Mutations in a minibinder against a Nocardia PE family protein

The binder covered a long, mostly helical surface of a PE family protein from Nocardia. Aliphatic and aromatic side chains ran along that surface, interspersed with charged residues and bordered by loops. The binder had 87 residues, arranged as two helices joined by a loop.

Target sequence: MGIPQIDFGNAEIKALNEAVANGSFSITAEAAHEAKHQYDVMLTEIARVRQQVNRATHVTGFGGFQSAQELQAGFANKATDGVAVVDQLSDAVRQVQIAYLRAGKQFEEADQVNADRLRRLANTTQDNGDAS

Starting binder sequence: MSEEEKELEKVEEILYEVFEAFEKLVENILKRHIKLIIRLAEKSNTSNPTLIIEIGIKIIYQLLGGFLKSMFEILIEIFEEVEEALE

The predicted pose of the binder on its target:
């Protein structure tokens, strides 16, 4: 099941990164850590929503007649799409977090966040259907 | 109540819980991002404060807009599938 790549502000994030790289945008280390903290809180809240949506992918207890089973399957498929949307939102938030860290010259921390972000992206695209 | 009405009620309960979670998320993101933009503008001493505010507002607008659009499209598809299942 594929949902399109959602534009969560790719041009705006790119503009922020370019402004950081060329020196026209900078902030203090304290401000960068405050921004990181606020985005960490947002990521925790997004994870809670992800859990709620993910529960919908496992809904059970529908009746045994044909239309009920079709409804259950269709609902689960769309809930899976919802999880993918939430995951893309989380990735966009991490990209913004990285930009603010770099704006505050927190390059090692930004690199750590980016490594985690890329690891998460790789995990969401891997086929993990092998039960063996 | 009929079996179909029971199943519709189950779907409605799950959708309500998910929608409530989405509503809370949007509210929290908006509140936190507005406070962050204000604090960054107040603490900036080496960058253009107008640029900080402009970029921050555009980022939150795109984050929330993209999220709401995508989730609304999914909800429409769910309602279409419910109608098809009840034919």
């Amino acid at each position: 099941m594929g949902i399109p790549q959602i534009d969560f502000g790719n041009a705006e994030i790119k503009a922020l990164n370019e402004a950081v790289a060329n020196g026209s945008f900078s902030i203090t280390a304290e401000a960068a850590h405050e921004a990181k903290h606020q985005y960490d809180v947002m990521l925790t809240e997004i994870a809670r929503v992800r859990q709620q949506v993910n529960r919908a992918t496992h809904v059970t207890g529908f009746g045994g007649f044909q239309s009920a089973q079709e409804l259950q399957a269709g609902f689960a498929n769309k809930a899976t799409d919802g999880v993918a949307v939430v995951d893309q939102l989380s990735d966009a938030v991490r990209q913004v977090q990285i930009a603010y860290l770099r704006a505050g010259k927190q390059f090692e921390e930004a690199d750590q966040v980016n490594a985690d972000r890329l690891r998460r992206l790789a995990n969401t695209t891997q086929d993990n259907g092998d039960a063996s | 109540m009929s079996e179909e009405e029971k199943e519709l009620e189950k779907v409605e309960e799950i959708l309500y819980e998910v929608f409530e979670a989405f509503e809370k998320l949007v509210e929290n993101i908006l509140k936190r991002h507005i406070k962050l933009i204000i604090r960054l503008a107040e603490k900036s001493n080496t960058s253009n404060p107008t640029l900080i505010i402009e970029i921050g507002i555009k980022i939150i607008y795109q984050l929330l807009g993209g999220f709401l659009k995508s989730m609304f499209e999914i909800l429409i598809e769910i309602f279409e599938e419910v109608e098809e299942a009840l034919e």

All structures and effects described here came from computational models, and none was tested at the bench. Each design was made from the best one so far, the incumbent, and compared with it.

The first design combined L36N and M71D and was predicted to impair binding severely. Binder L36, in the first helix, had rested against target E34, A35, Q38 and Y39, while M71, in the second, had touched target V85. The mutant could not be placed reliably on the target. Putting an amide and a carboxylate into packed positions probably disrupted the interface, although the damage could not be divided between them. The starting design remained the incumbent.

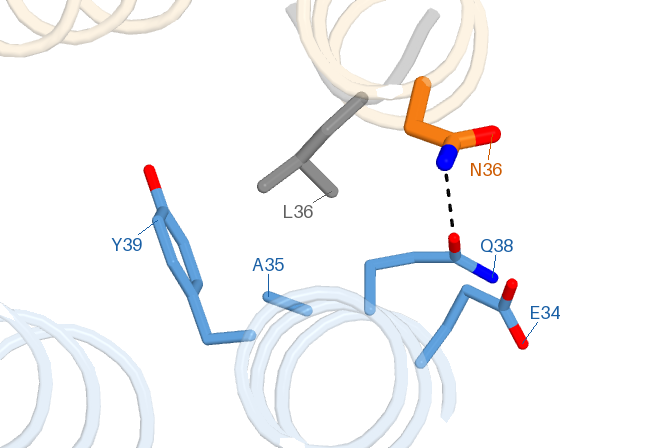
L36N beside target E34, A35, Q38 and Y39, with the old side chain in gray, the new one in orange and target residues in blue. Only one of the repeated predictions is pictured each time, with dashes for its possible hydrogen bonds; only those that persist from model to model count as bonds in the text.

L51I, early in the second helix, was predicted to be neutral. Leucine had leaned on target F25, whereas isoleucine made no consistent contact with the target. That particular contact therefore seemed dispensable. The mutation was not kept.

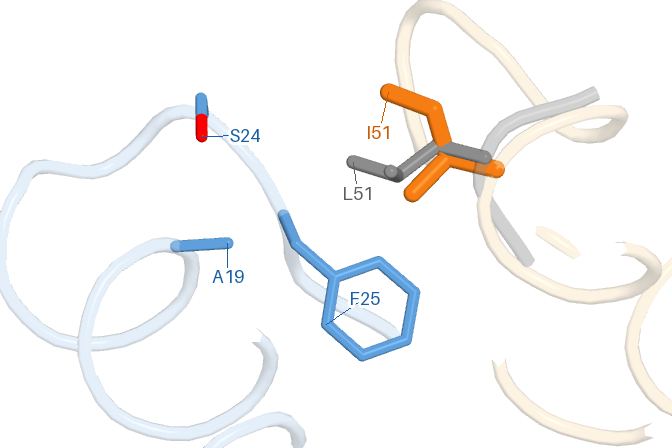
L51I with target A19, S24 and F25.

Together, V18I and I74L were expected to leave affinity about the same. In the first helix, the longer I18 added target Q52 to the existing contact with V53. In the second, L74 stayed against target D81 but lost K78. Both substitutions preserved aliphatic character, which may explain why the pair was tolerated. Neither was carried forward.

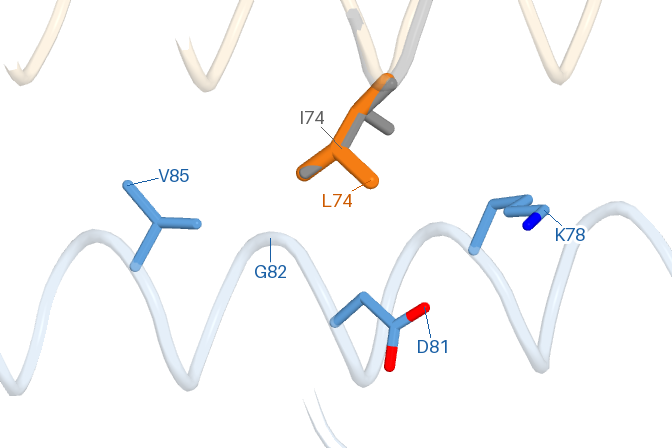
I74L with target K78, D81, G82 and V85.

T46S, in the binder's loop, made no appreciable difference to predicted binding. Threonine had only grazed target S26, and serine had no persistent partner, so the missing methyl group had apparently contributed little. The incumbent kept T46.

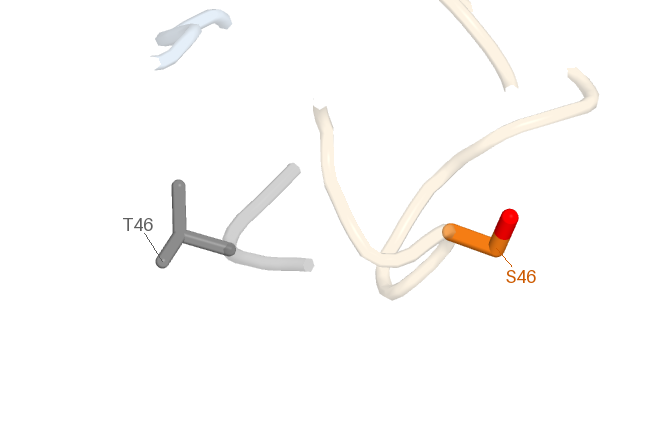
T46S, with the old binder superimposed on the new pose and no target residue near enough to be drawn.

A85K, near the end of the second helix, was also predicted to be neutral. Lysine retained alanine's contact with target L71 and formed a salt bridge with target E70, while the bridge from binder E81 to target K78 disappeared. The exchange may have cancelled out, and exposed ion pairs often add little because water competes for both charges. Alanine was retained.

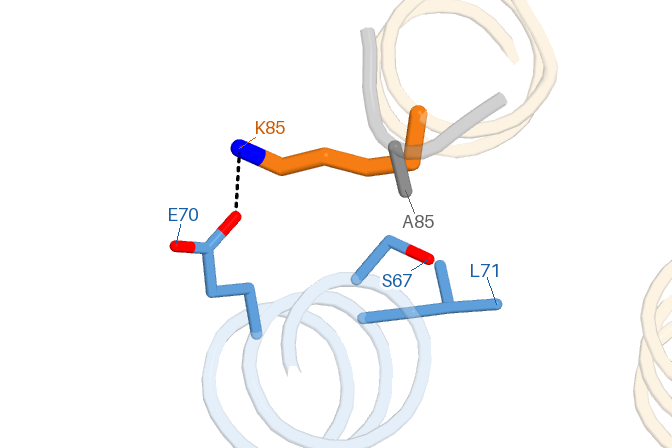
A85K with target S67, E70 and L71.

I52M was predicted to improve binding. Isoleucine at this position in the second helix had touched target F25, and methionine reached both F25 and Y100. A flexible, unbranched side chain with a polarizable sulfur plausibly suited these aromatic rings. Nearby, binder N45 gained a backbone hydrogen bond with target T28 and contact with A31. This design became the incumbent.

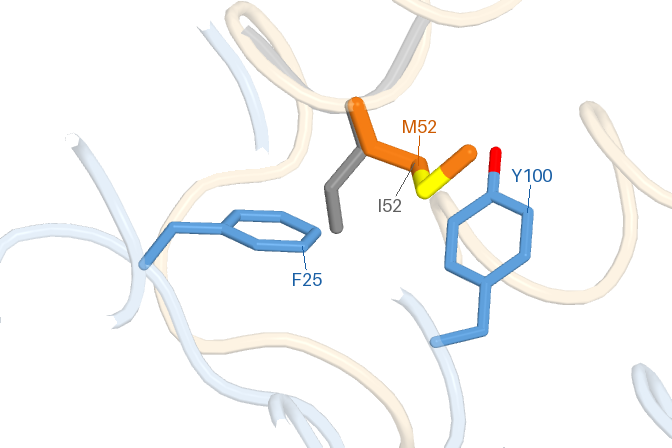
I52M with target F25 and Y100.

M52F gave a poorer predicted binder. Phenylalanine touched the same target residues, F25 and Y100, but the N45 backbone bond was lost, as were the contacts of binder I29 with target I46 and binder R32 with target M42. Across the residues tried here, the site appeared to prefer reach combined with flexibility: isoleucine fell short of Y100, and a rigid ring may have displaced its neighbours. M52 stayed.

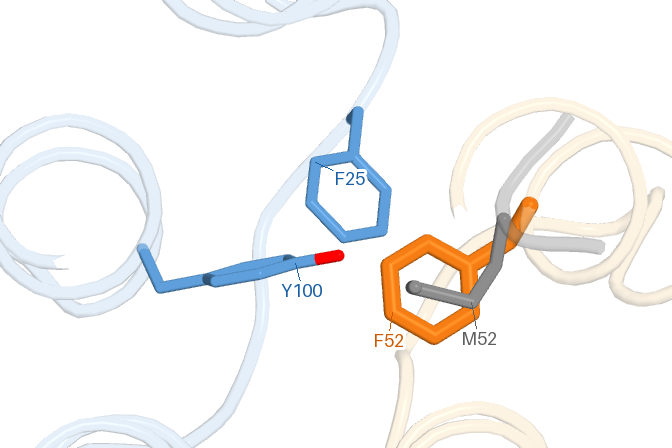
M52F with target F25 and Y100.

The loop mutation S47L was expected to reduce affinity sharply. Serine had been hydrogen bonded to target S26 through both backbone and side chain. Leucine lost these bonds and merely brushed target S24. Replacing a small hydroxyl group with hydrocarbon bulk probably prevented the two loops from pairing closely. The mutation was discarded.

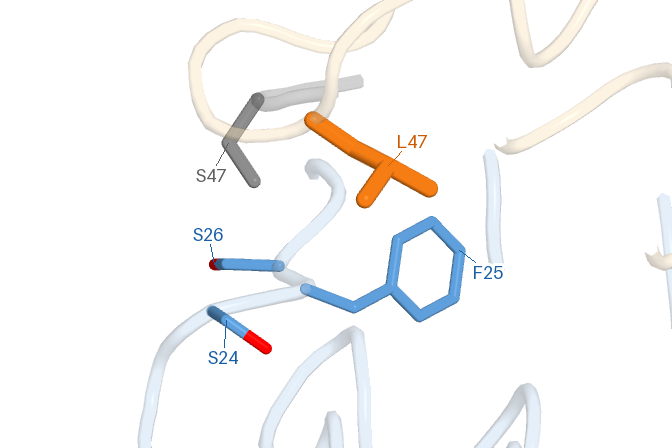
S47L with target S24, F25 and S26.

L63Q, midway along the second helix, was predicted to be strongly beneficial. Leucine had sat against target F8, L89 and A92. Glutamine gave up A92, kept the other contacts and added a hydrogen bond to the backbone of F8. Although this patch looked hydrophobic, it offered a polar backbone group, and satisfying that group may have helped fix the binder's position. Contacts along the first helix also shifted, with binder V18 gaining target Q52 and V53. The design became the new incumbent, carrying I52M and L63Q.

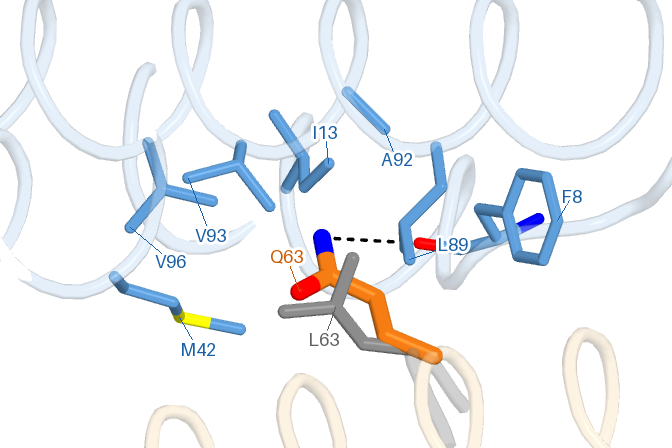
L63Q with target F8, L89, A92 and neighbouring residues.

The pair K58Y and Q63I produced a much poorer predicted binder. In the second helix, Y58 maintained lysine's packing against target E12 and added a hydrogen bond to it, at the cost of a positive charge near that carboxylate. I63 touched target F8 and A92 but lost L89 and the bond to the F8 backbone. Loss of that bond was a plausible cause, given the comparison with leucine, but the effect of K58Y was not separated. Both were dropped.

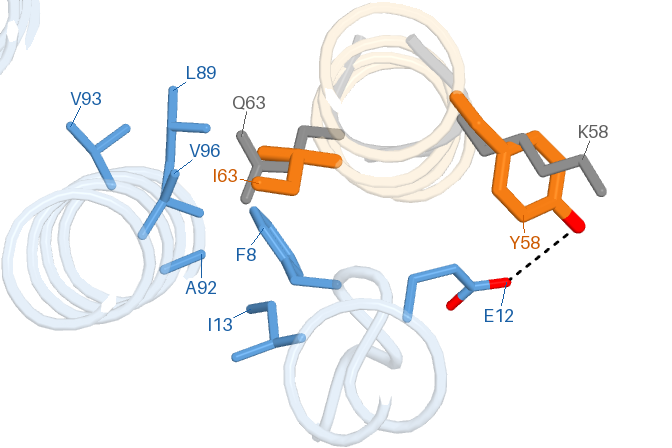
Q63I and K58Y with target F8, E12, L89, A92 and neighbouring residues.

I55W, also in the second helix, was predicted to impair binding. Isoleucine had rested on target L16, and tryptophan spread across L16, A19 and F25. Meanwhile, binder I14 lost target A56 and binder V18 lost target Q52 and V53, although other contacts formed along the first helix. The bulky indole may have shifted the binder into a less favorable fit overall. I55 was retained.

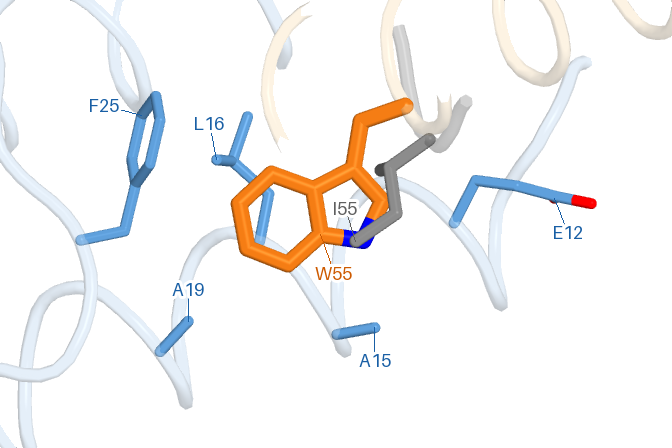
I55W with target L16, A19, F25 and neighbouring residues.

Affinity was expected to fall with L40F, near the end of the first helix. Phenylalanine found no partners beyond leucine's, which were target A31, A35 and Y100. Binder I37 lost its contact with Y100, and binder H33 lost its hydrogen bond to the target Q38 backbone. The ring may have crowded a site that leucine already filled. The incumbent was unchanged.

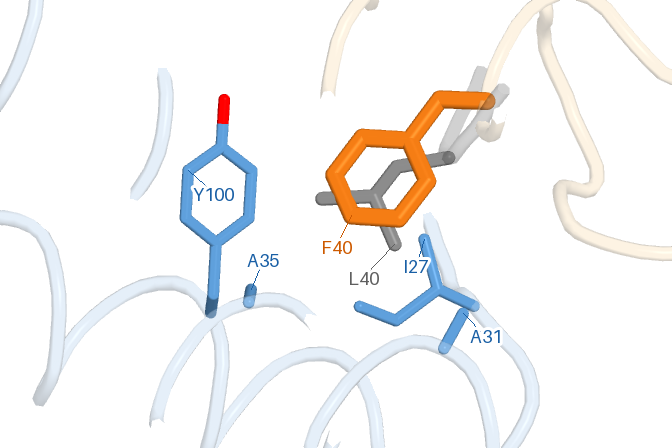
L40F with target I27, A31, A35 and Y100.

Q63F was predicted to be deleterious. The ring covered target F8, L89, A92 and V93, a wider area than glutamine had reached, but could not hydrogen bond to the F8 backbone. Every design with leucine, isoleucine or phenylalanine here had ranked below its glutamine counterpart, suggesting that the polar bond mattered more than added nonpolar surface. Q63 stayed.

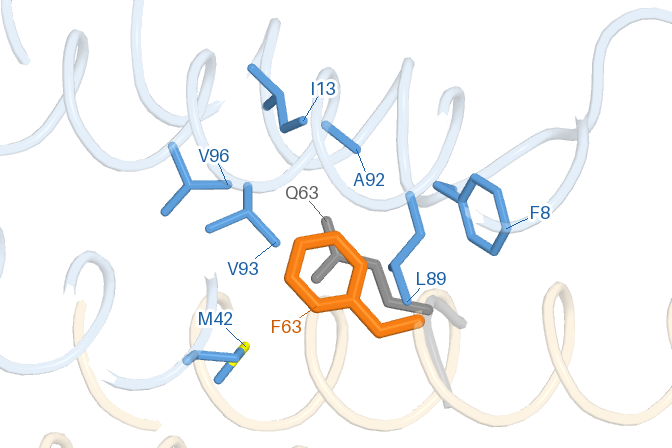
Q63F with target F8, L89, A92, V93 and neighbouring residues.

I74E was predicted to impair binding drastically. Isoleucine had lain against target K78 and D81, and with glutamate the model found no dependable binding arrangement. Although K78 offered a possible ionic partner, the new carboxylate would also have been near target D81, which already had binder E77 close by. Charge repulsion and lost nonpolar packing were both likely contributors. The mutation was rejected.

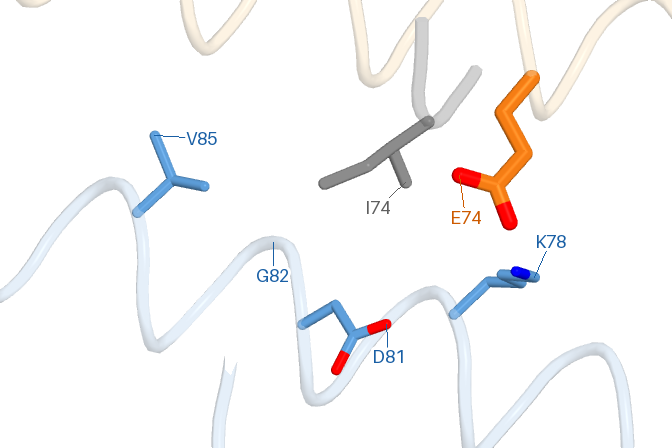
I74E, superimposed on the earlier design's pose, with target K78, D81, G82 and V85.

S70V, in the second helix, was expected to reduce affinity greatly. Valine kept serine's contact with target V85 and added target I6, while binder I14 and V18 lost their contacts with target A56, Q52 and V53. The local contacts did not explain so large a penalty, though a branched side chain may have been awkward in a tight helical interface. Serine was kept.

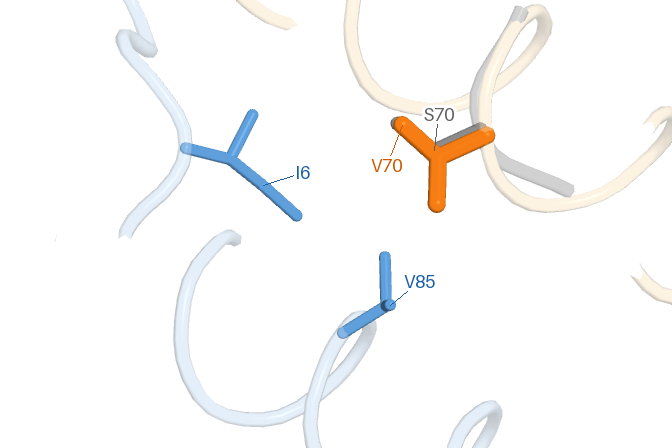
S70V with target I6 and V85.

The design combining E7I and A85F was a better predicted binder. Near the start of the first helix, I7 kept contact with target F62 but gave up glutamate's contact with G61 and its hydrogen bonds to the F62 and G63 backbone. Near the end of the second, F85 extended alanine's contact with target L71 to S67 and A68. Binder E81 also gained a hydrogen bond to the target F75 backbone. More nonpolar packing at this end of the binder probably helped, but neither mutation was tested alone. Both entered the incumbent.

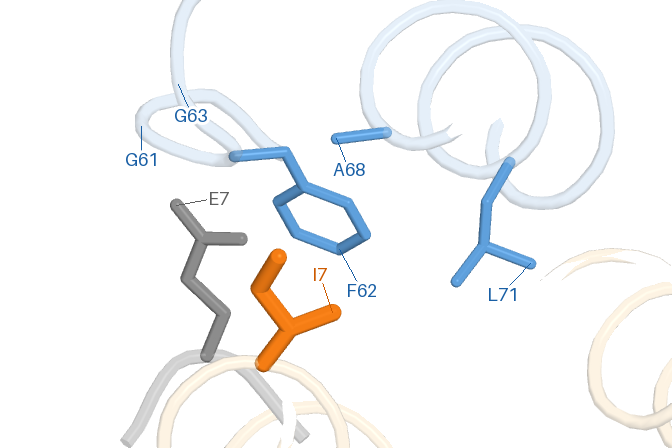
E7I with target G61, F62, G63, A68 and L71.

I74L on its own was predicted to be neutral. As before, leucine touched target D81 and lost K78, and binder E77 no longer sat close to the like charge of D81. Set against the glutamate result, this suggested that the position accepted either aliphatic shape but not a negative charge. I74 was retained.

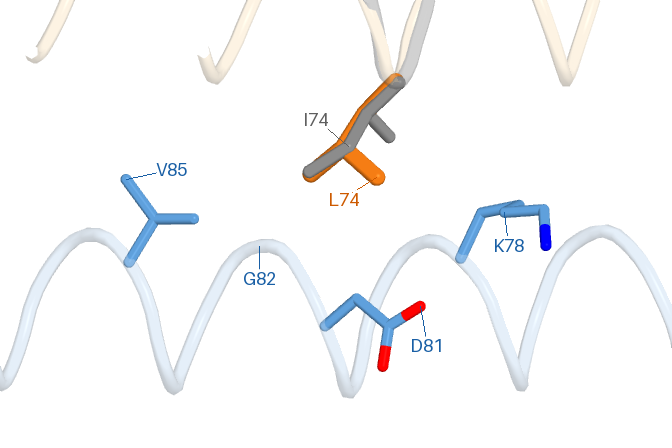
I74L with target K78, D81, G82 and V85.

The best design overall carried E7I, I52M, L63Q and A85F. It was a far better predicted binder than the starting design, with a confidently modelled interface.

Final binder sequence: MSEEEKILEKVEEILYEVFEAFEKLVENILKRHIKLIIRLAEKSNTSNPTLMIEIGIKIIYQQLGGFLKSMFEILIEIFEEVEEFLE

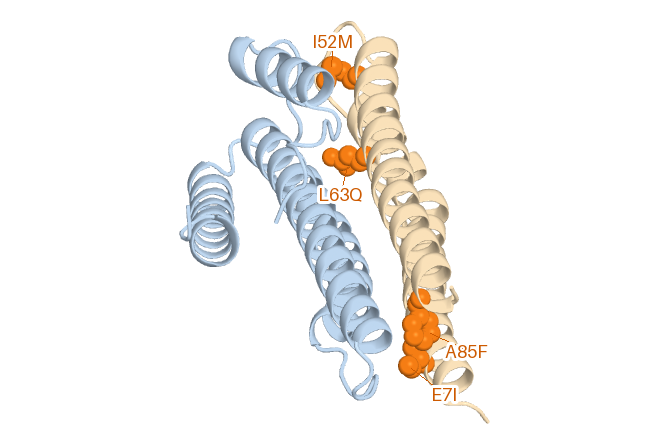
The final complex, with the target in pale blue, the binder in pale orange and side chains that differ from the start as orange spheres.

For this target, the predictions favored two largely nonpolar helical faces with precisely placed hydrogen bonds. The clearest preference was glutamine at binder position 63, bonded to the target F8 backbone. Flexible methionine was favored at 52, beside target F25, and serine over leucine at 47, in the loop that paired with target S24 to S26. Medium aliphatic side chains suited binder position 40 against target A31 and Y100, position 55 against L16, and position 74 beside D81, while small serine suited position 70 against V85. Binder I7 on target F62 and F85 on target L71 were favored as a pair, and L36 and M71 were best left nonpolar, on joint evidence only.

The predictions argued against aromatic bulk at binder positions 40, 52, 55 and 63, valine at 70, negative charge at 74, and disruption of the loop's hydrogen bonds. Touching more target residues did not by itself make a better predicted binder.